The surface covered by the binder was a largely helical face of the G-type lectin S-receptor-like serine/threonine-protein kinase At1g61500. Nonpolar side chains and several arginines lined it, and a loop bordered one end. The binder, a 63-residue minibinder, laid two helices across this face.

Target sequence: MMCVNGLKSATTATNNELIWTSTNLKRGDDQPELHFFELDSVLIATNKFSITNKLGQGGFGHVYKGQLHGKEVAVKRLSSSSSQDDEEFRNEMILISKLQHRNLLKLVGCCIEIEEKLLIYEFMLNKSLDTFIFDDRRREELDWVIRFNIIDGIARGLVYLHRDSSLRVIHRDLKASNILLDEKMTPKIF

Starting binder sequence: SRRRDREDRLFKELLQRLLEKSQRILEALVANGSDIDEDEYEEPIRYVEREAKKAFREARRRR

Computed backbone of the complex, before any changes:
């Protein structure tokens, strides 16, 4: 079981890579939303995971800022796990990528290599909610309209996660540091 | 300001309630699988959302 920013599949399904590459992406399913990036591209994007690009770290791995195709991204470098093979990870990422809600952080793509599993997310300009709550100066940026929209958005995202039981994705670490804010102060559960 | 401090405490309290209750519901769903009724797991979230809306409106009326 691979945990992704506090999200993990309650059930692990294994498909071989052949099924993923061709059958699941055929024309009938037109627009795949999850991009598989080559490691070299991500290394260039993050300046080889330079410490100057580092945004943070946690039990699930380290997070780096990068730029891919002219857009800023956040790249999560997952802690190594020798027990999950590439197909299990790939299937889990496909399932998580189907979770789409304005209050969930968007997974843009991933990179699967023998020694690296990387998750690529949209970059959130305003960082996590905890940085606003525990810093007196930043707390002043939260007027009542913003505070209400944050509460409402988190609640809507959580209802979405609970109601989509077919995916059985469980968030194991719901806390303010896992709520990111975009440039409009919209909450994204990460 | 004293009004700002009260509003900050209210926001933190509502946020904490939302996240803690949601975490407990999610943990119960994992423990019980998919046999939890929709009302049983969604109602606590809706309850917290309603309380947040009510508290937010009350805080706005005082100013």
């Amino acid at each position: 079981m691979m945990c992704v920013n506090g999200l993990k599949s309650a059930t692990t399904a294994t498909n071989n890579e052949l099924i993923w590459t061709s059958t699941n992406l055929k024309r009938g399913d037109d627009q795949p939303e999850l991009h598989f990036f080559e490691l070299d591209s991500v290394l260039i994007a993050t300046n080889k995971f330079s410490i100057t690009n580092k945004l943070g770290q946690g039990g699930f791995g380290h997070v780096y800022k990068g730029q891919l195709h002219g857009k800023e991204v956040a790249v999560k470098r997952l802690s190594s796990s020798s027990s999950q093979d590439d197909e299990e990870f790939r299937n889990e990422m496909i399932l998580i990528s189907k979770l789409q809600h304005r209050n969930l952080l968007k997974l843009v793509g991933c990179c699967i290599e023998i020694e690296e599993k990387l998750l690529i997310y949209e970059f959130m300009l305003n960082k996590s909610l905890d940085t606003f709550i525990f810093d007196d100066r930043r707390r002043e940026e939260l007027d009542w309209v913003i505070r209400f929209n944050i509460i409402d958005g988190i609640a809507r995202g959580l209802v979405y996660l609970h109601r989509d039981s077919s995916l059985r994705v469980i968030h194991r670490d719901l806390k303010a540091s896992n709520i990111l804010l975009d440039e409009k102060m919209t909450p994204k559960i990460f | 300001s004293r009004r700002r401090d009260r509003e900050d405490r209210l926001f933190k309290e509502l946020l904490q309630r939302l996240l803690e209750k949601s975490q407990r519901i999610l943990e119960a769903l994992v423990a019980n699988g998919s046999d939890i009724d929709e009302d049983e797991y969604e109602e606590p979230i809706r309850y917290v959302e309603r309380e947040a809306k009510k508290a937010f409106r009350e805080a706005r009326r005082r100013r």

Structures and outcomes alike were computed, so every verdict here reflects a predicted interface score and not a measured affinity. Mutations always refer to the binder. Each variant was built on the baseline, the best design up to that point, and compared with it.

Variant 1 was D8E+L15E+E49A. On the first helix, D8 had formed salt bridges with target R139 and R147, and L15 had rested against target L129 and I151. On the second, E49 had touched target A155, close to the like-charged D152. The variant was inferior by the score and had no reliable modelled placement. A carboxylate among the nonpolar neighbours of position 15 was a plausible cause, though the three mutations were not separated.

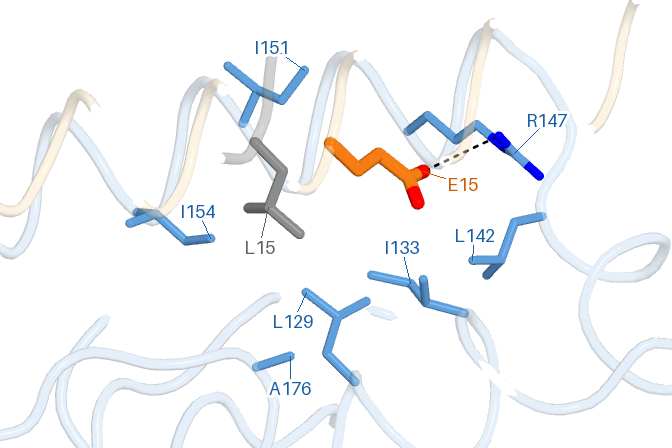
L15E near target L129, I133 and I151, with the old side chain in gray, the new one in orange and target residues in blue. Throughout, dashed lines are the polar contacts of just the one model drawn; some don't hold up in repeat predictions, and the text doesn't count them.

Variant 2 combined L18R+Q23K+A59E. Binder L18 had contacted target I154, A155 and L158, Q23 had hydrogen-bonded to the backbone of target R172 and L174, and A59 had lain against target W144. The score put this combination below the baseline, and its position on the target was uncertain. Each mutation introduced a charge, two of them at nonpolar contacts, where shedding water may have been costly.

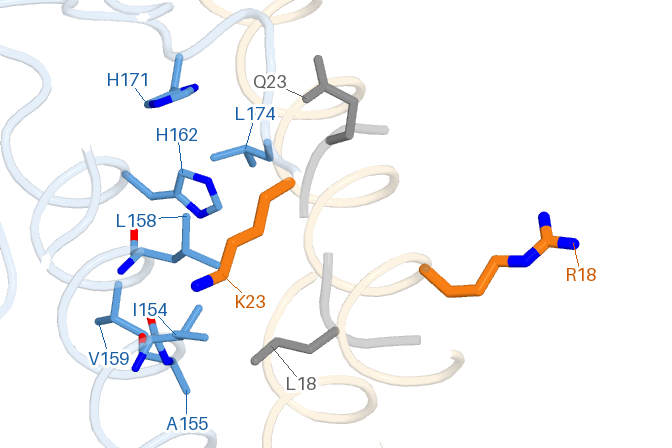
L18R+Q23K laid onto the earlier design's pose, with target I154, A155, L158, H171 and L174.

Variant 3 carried F11W alone, at a first-helix ring that had sat among target I133, R147 and I151. Tryptophan proved inferior by the score, and no dependable complex emerged. Its larger indole probably did not fit the space that accommodated a phenyl ring.

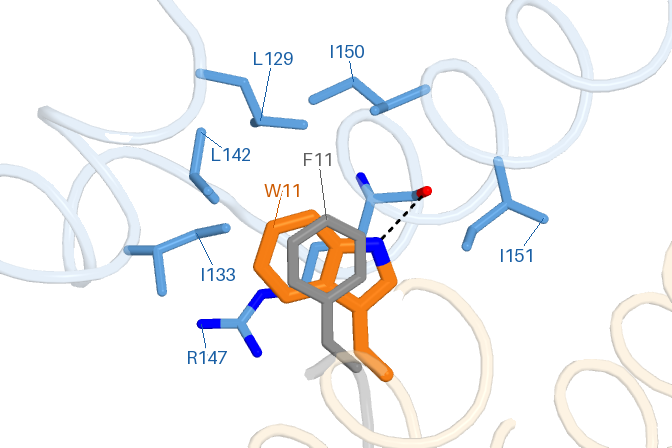
F11W among target L129, I133, L142, R147, I150 and I151.

In variant 4, K53R replaced a second-helix lysine that had leaned on target F148. The score was essentially unchanged. Arginine kept that contact but approached the positive target R156, while binder E38 and Y41 lost their contacts with target R163. Either long side chain seemed able to cover F148, and the baseline kept lysine.

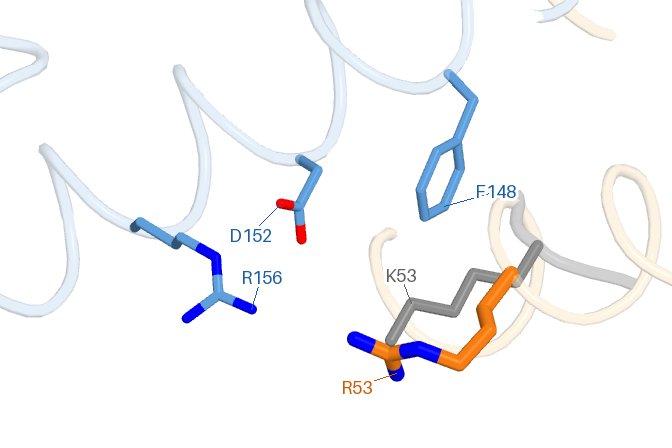
K53R beside target F148, D152 and R156.

Variant 5, S34Q, altered a serine in the loop between the binder's helices that had only grazed target R168. It scored level with the baseline and was not retained. Glutamine found no lasting partner, although binder E42 gained a contact with target V159. Position 34 appeared to contribute little to the interface.

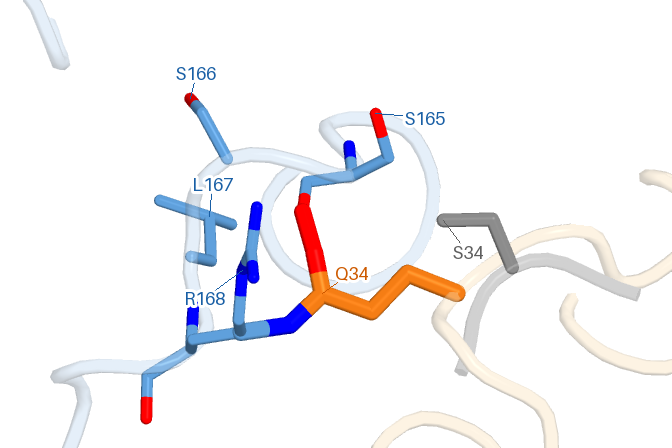
S34Q near target S165, S166, L167 and R168.

Variant 6 introduced E7V early in the first helix, where glutamate had shared a backbone hydrogen bond with target R147. The result was inferior by the score, with no trustworthy docked arrangement. Valine branches close to the backbone, favors helices less and lacks the negative charge that suits nearby arginines, any of which might have mattered.

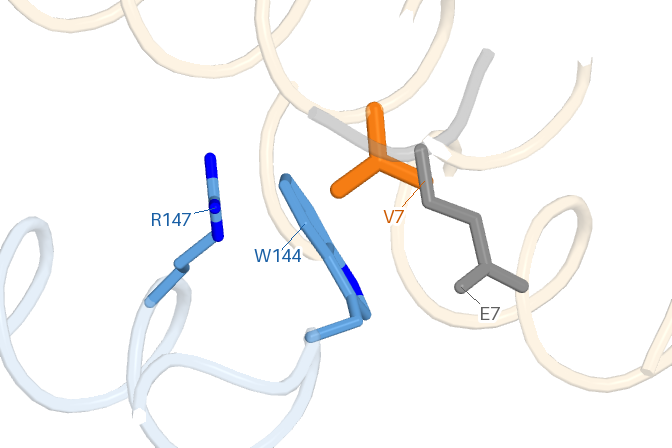
E7V next to target W144 and R147.

Variant 7 brought together E7D+Q23N+Y41F. Binder E7 had its hydrogen bond to target R147, Q23 had bonded to the backbone of target R172 and L174, and Y41 had lain against target H162 and R163. Superior by the score, this design became the baseline. D7 now touched and hydrogen-bonded to target W144, N23 kept the backbone bond to target L174, and F41 contacted target L158 and H162. Shorter polar side chains and a less polar ring may have fitted more closely, but no single mutation could be credited.

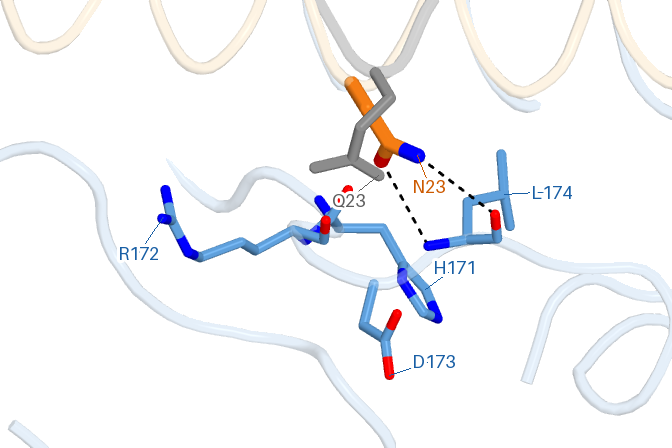
Q23N alongside target H171, R172, D173 and L174.

Variant 8 tested N23S, shortening the residue that had touched target L174 and bonded to its backbone. The score hardly moved, and asparagine stayed. Serine bonded to the backbone of target H171 instead. Elsewhere, binder F11 and L26 gained contacts with target W144 and H162, respectively, and D7 lost its hydrogen bond. The target loop seemed to offer a small polar residue more than one backbone partner.

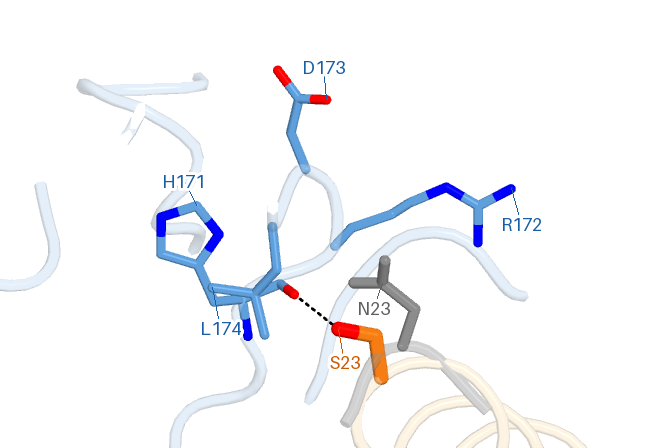
N23S with the target loop region H171, R172, D173 and L174.

Variant 9 paired D8V+L10V. Binder D8 had bridged target R139 and R147, and L10 had rested on target W144. By the score it was far inferior, and the binder could not be placed with confidence. Valine could form no salt bridges at position 8 and had less reach at position 10, and two such branched residues may also have weakened the helix. Their separate shares remained unknown.

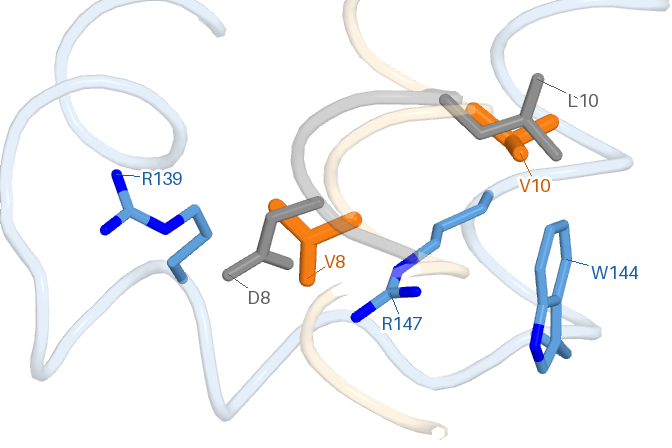
D8V+L10V facing target R139, W144 and R147.

Variant 10 was L18I, at the leucine lying against target I154, A155 and L158. Despite the similar chemistry, it scored as inferior. Isoleucine touched the same residues, and the only loss was binder E42's contact with target V159. The contacts did not explain the result well, though branching nearer the backbone may have suited this helical site less.

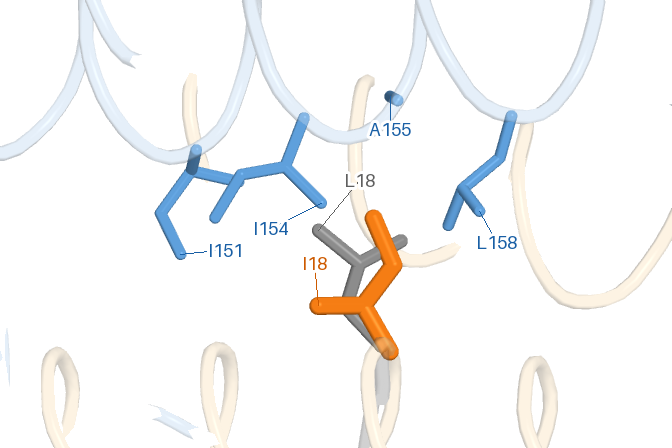
L18I against target I151, I154, A155 and L158.

Variant 11 joined F11L+L19K on the first helix. In the baseline, F11 had contacted target R147 and I151, and L19 had contacted target L174 and K175. The pair was far inferior by the score and yielded no credible binding geometry. Leucine may have underfilled the space at position 11, while lysine would have brought a positive charge near target K175. Either or both could have been responsible.

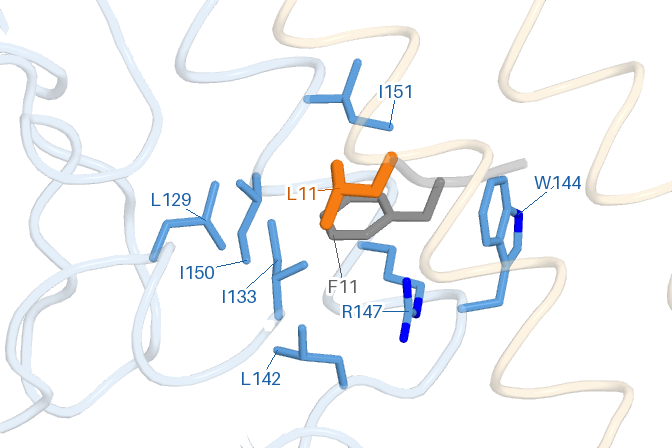
F11L surrounded by target L129, I133, L142, W144, R147, I150 and I151.

Variant 12 comprised L26I+E42Q+A52L. Binder L26 had touched target I170, H171 and R172, while on the second helix E42 had met target V159 and A52 had met target I151. The score ranked it inferior to the baseline. I26 retained only H171, and Q42 just brushed V159, whereas L52 spread across target W144, F148 and I151. Any benefit from that added coverage was apparently outweighed, or the extra bulk was itself unwelcome.

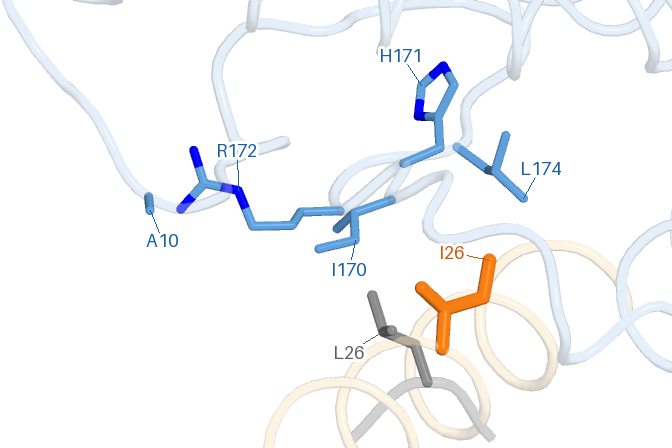
L26I near target A10, I170, H171, R172 and L174.

Variant 13, S22N+A55W, enlarged two small residues, S22 against target L158 and A55 against target W144. It too was inferior by the score. N22 bonded to the backbone of target H171 and touched L174, and W55 met target R147. Binder F11 and E42 gained contacts, but D7 lost its hold on target W144 and D8 no longer lay against target R139. The bulky tryptophan may have disturbed that end of the interface, although it was not tested alone.

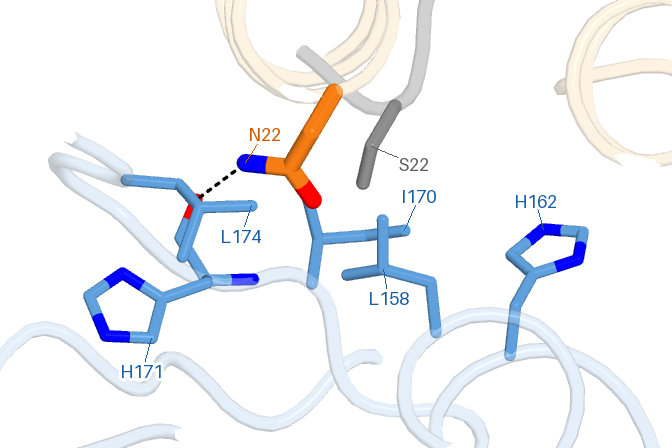
S22N among target L158, H162, I170, H171 and L174.

Variant 14 made L19F+I25A in the first helix. L19 had lain against target L174 and K175, and I25 had made only glancing contact with target H162. The score judged it superior, and both mutations entered the baseline. F19 kept the old partners and extended to target A176 and I179, while A25 met target I170. Binder F11 and S22 also gained contacts, and L18 and L26 lost some. The ring plausibly filled a nonpolar recess and alanine may have allowed a closer approach, but the gain belonged to the pair.

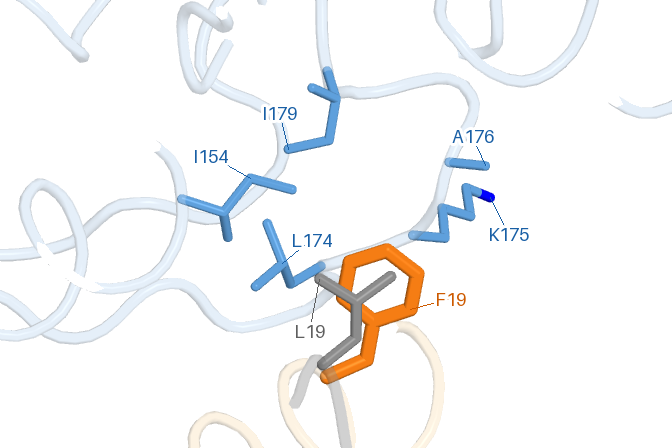
L19F with target I154, L174, K175, A176 and I179.

Variant 15 was E49H, replacing the glutamate that had touched target A155 near the like-charged D152. The score showed no clear difference, so glutamate remained. Histidine hydrogen-bonded to D152 and contacted target F148, while binder A25 lost target I170. Replacing an apparent repulsion with a hydrogen bond brought no net gain, perhaps because water already screened those charges.

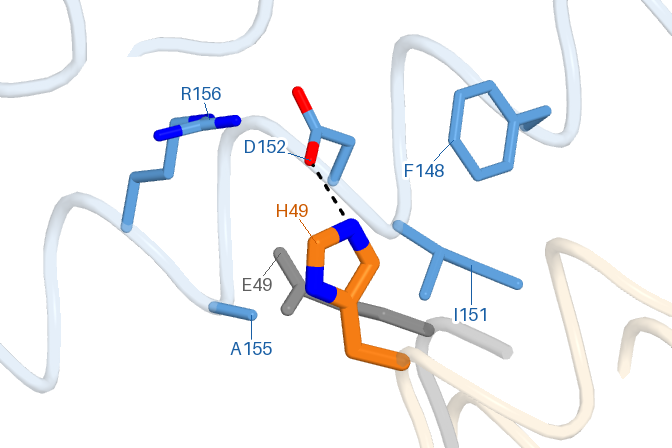
E49H beside target F148, I151, D152, A155 and R156.

Variant 16, F41Y, restored the hydroxyl to a ring that had rested on target L158 and H162. It tied with the baseline, which kept phenylalanine. Tyrosine had the same partners, although binder D7 lost its hydrogen bond to target W144 and A25 lost target I170. Either ring appeared adequate, suggesting that Y41F had not been the main source of the gain in variant 7.

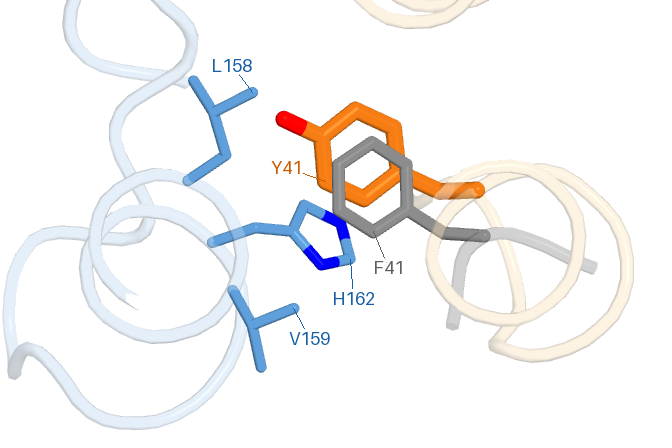
F41Y against target L158, V159 and H162.

Variant 17 carried only L26H, late in the first helix, where leucine by then contacted just target R172. It was far superior by the score and became the baseline. Histidine touched target K8, H171 and R172. Nearby, binder N23 came to lie against target D173 and L174, and V30 reached target K8. A flat, polar ring probably suited this polar edge better than an aliphatic side chain, although no new hydrogen bond accounted for the gain.

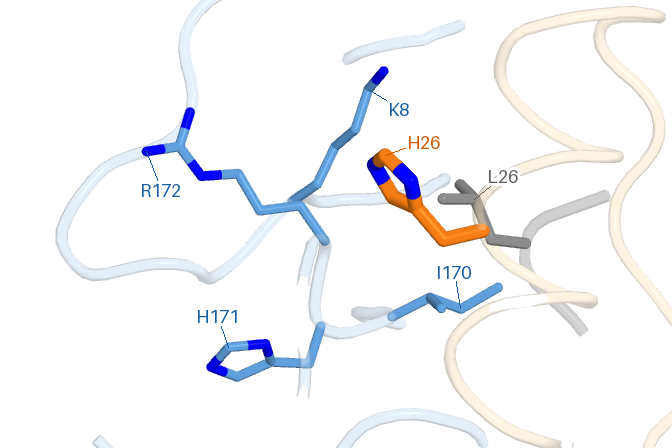
L26H among target K8, I170, H171 and R172.

Variant 18 was D35E in the binder's loop, where aspartate had hydrogen-bonded to target H162 and formed a salt bridge with target R168. The longer acid was inferior by the score. It held no stable target contact, and binder I36 lost target H162, V30 lost target K8 and F11 lost target L129. With the charge unchanged, the extra methylene had probably moved the carboxylate out of register with its partners.

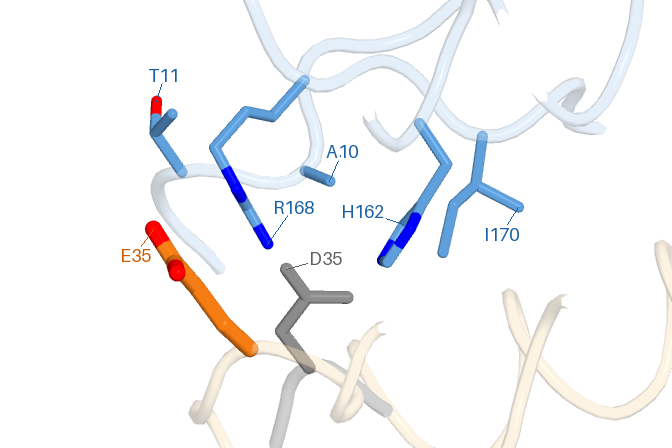
D35E near target A10, T11, H162, R168 and I170.

The best design overall was variant 17, carrying E7D+L19F+Q23N+I25A+L26H+Y41F. It was far superior to the start by the score, and its interface was predicted with confidence.

Final binder sequence: SRRRDRDDRLFKELLQRLFEKSNRAHEALVANGSDIDEDEFEEPIRYVEREAKKAFREARRRR

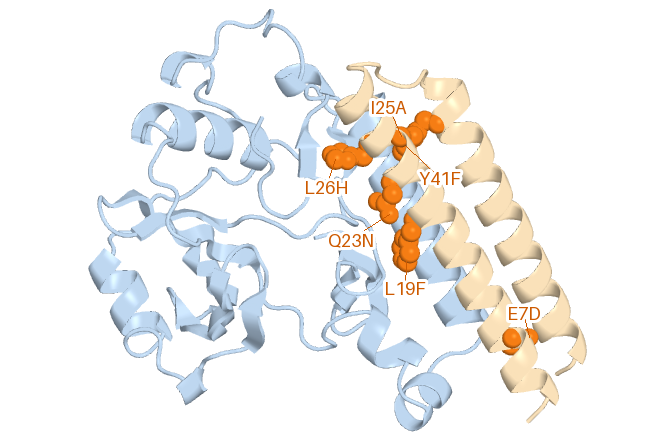
The final complex, with the target in pale blue, the binder in pale orange and side chains that differ from the start as orange spheres.

Taken together, the predictions favored a first helix with closely sized nonpolar side chains along the middle of this face. Phenylalanine at binder position 11 sat among target L129, I133, L142, I150 and I151, leucines at 15 and 18 met target L129 and I154, and phenylalanine at 19, adopted together with alanine at 25, reached target A176 and I179. On the second helix, either phenylalanine or tyrosine at 41 covered target L158 and H162, and F56 lay over target W144, V145 and F148, though it was never varied.

Around that core, the predictions favored short acids and compact polar groups. These were aspartates at binder positions 7 and 8 facing target W144, R139 and R147, asparagine or serine at 23 for the target loop's backbone, and aspartate at 35 for target H162 and R168. Histidine at 26, against target K8, H171 and R172, gave the clearest gain from a single mutation, whereas the substitutions tried alone at 34, 49 and 53 made little difference.

The predictions disfavored tryptophan at binder position 11, valine at 7, isoleucine at 18 and a longer acid at 35. Combinations that put charges on the nonpolar contacts, removed the acid at 8 or added bulk at 52 or 55 also scored lower, although the blame could not be assigned to one mutation.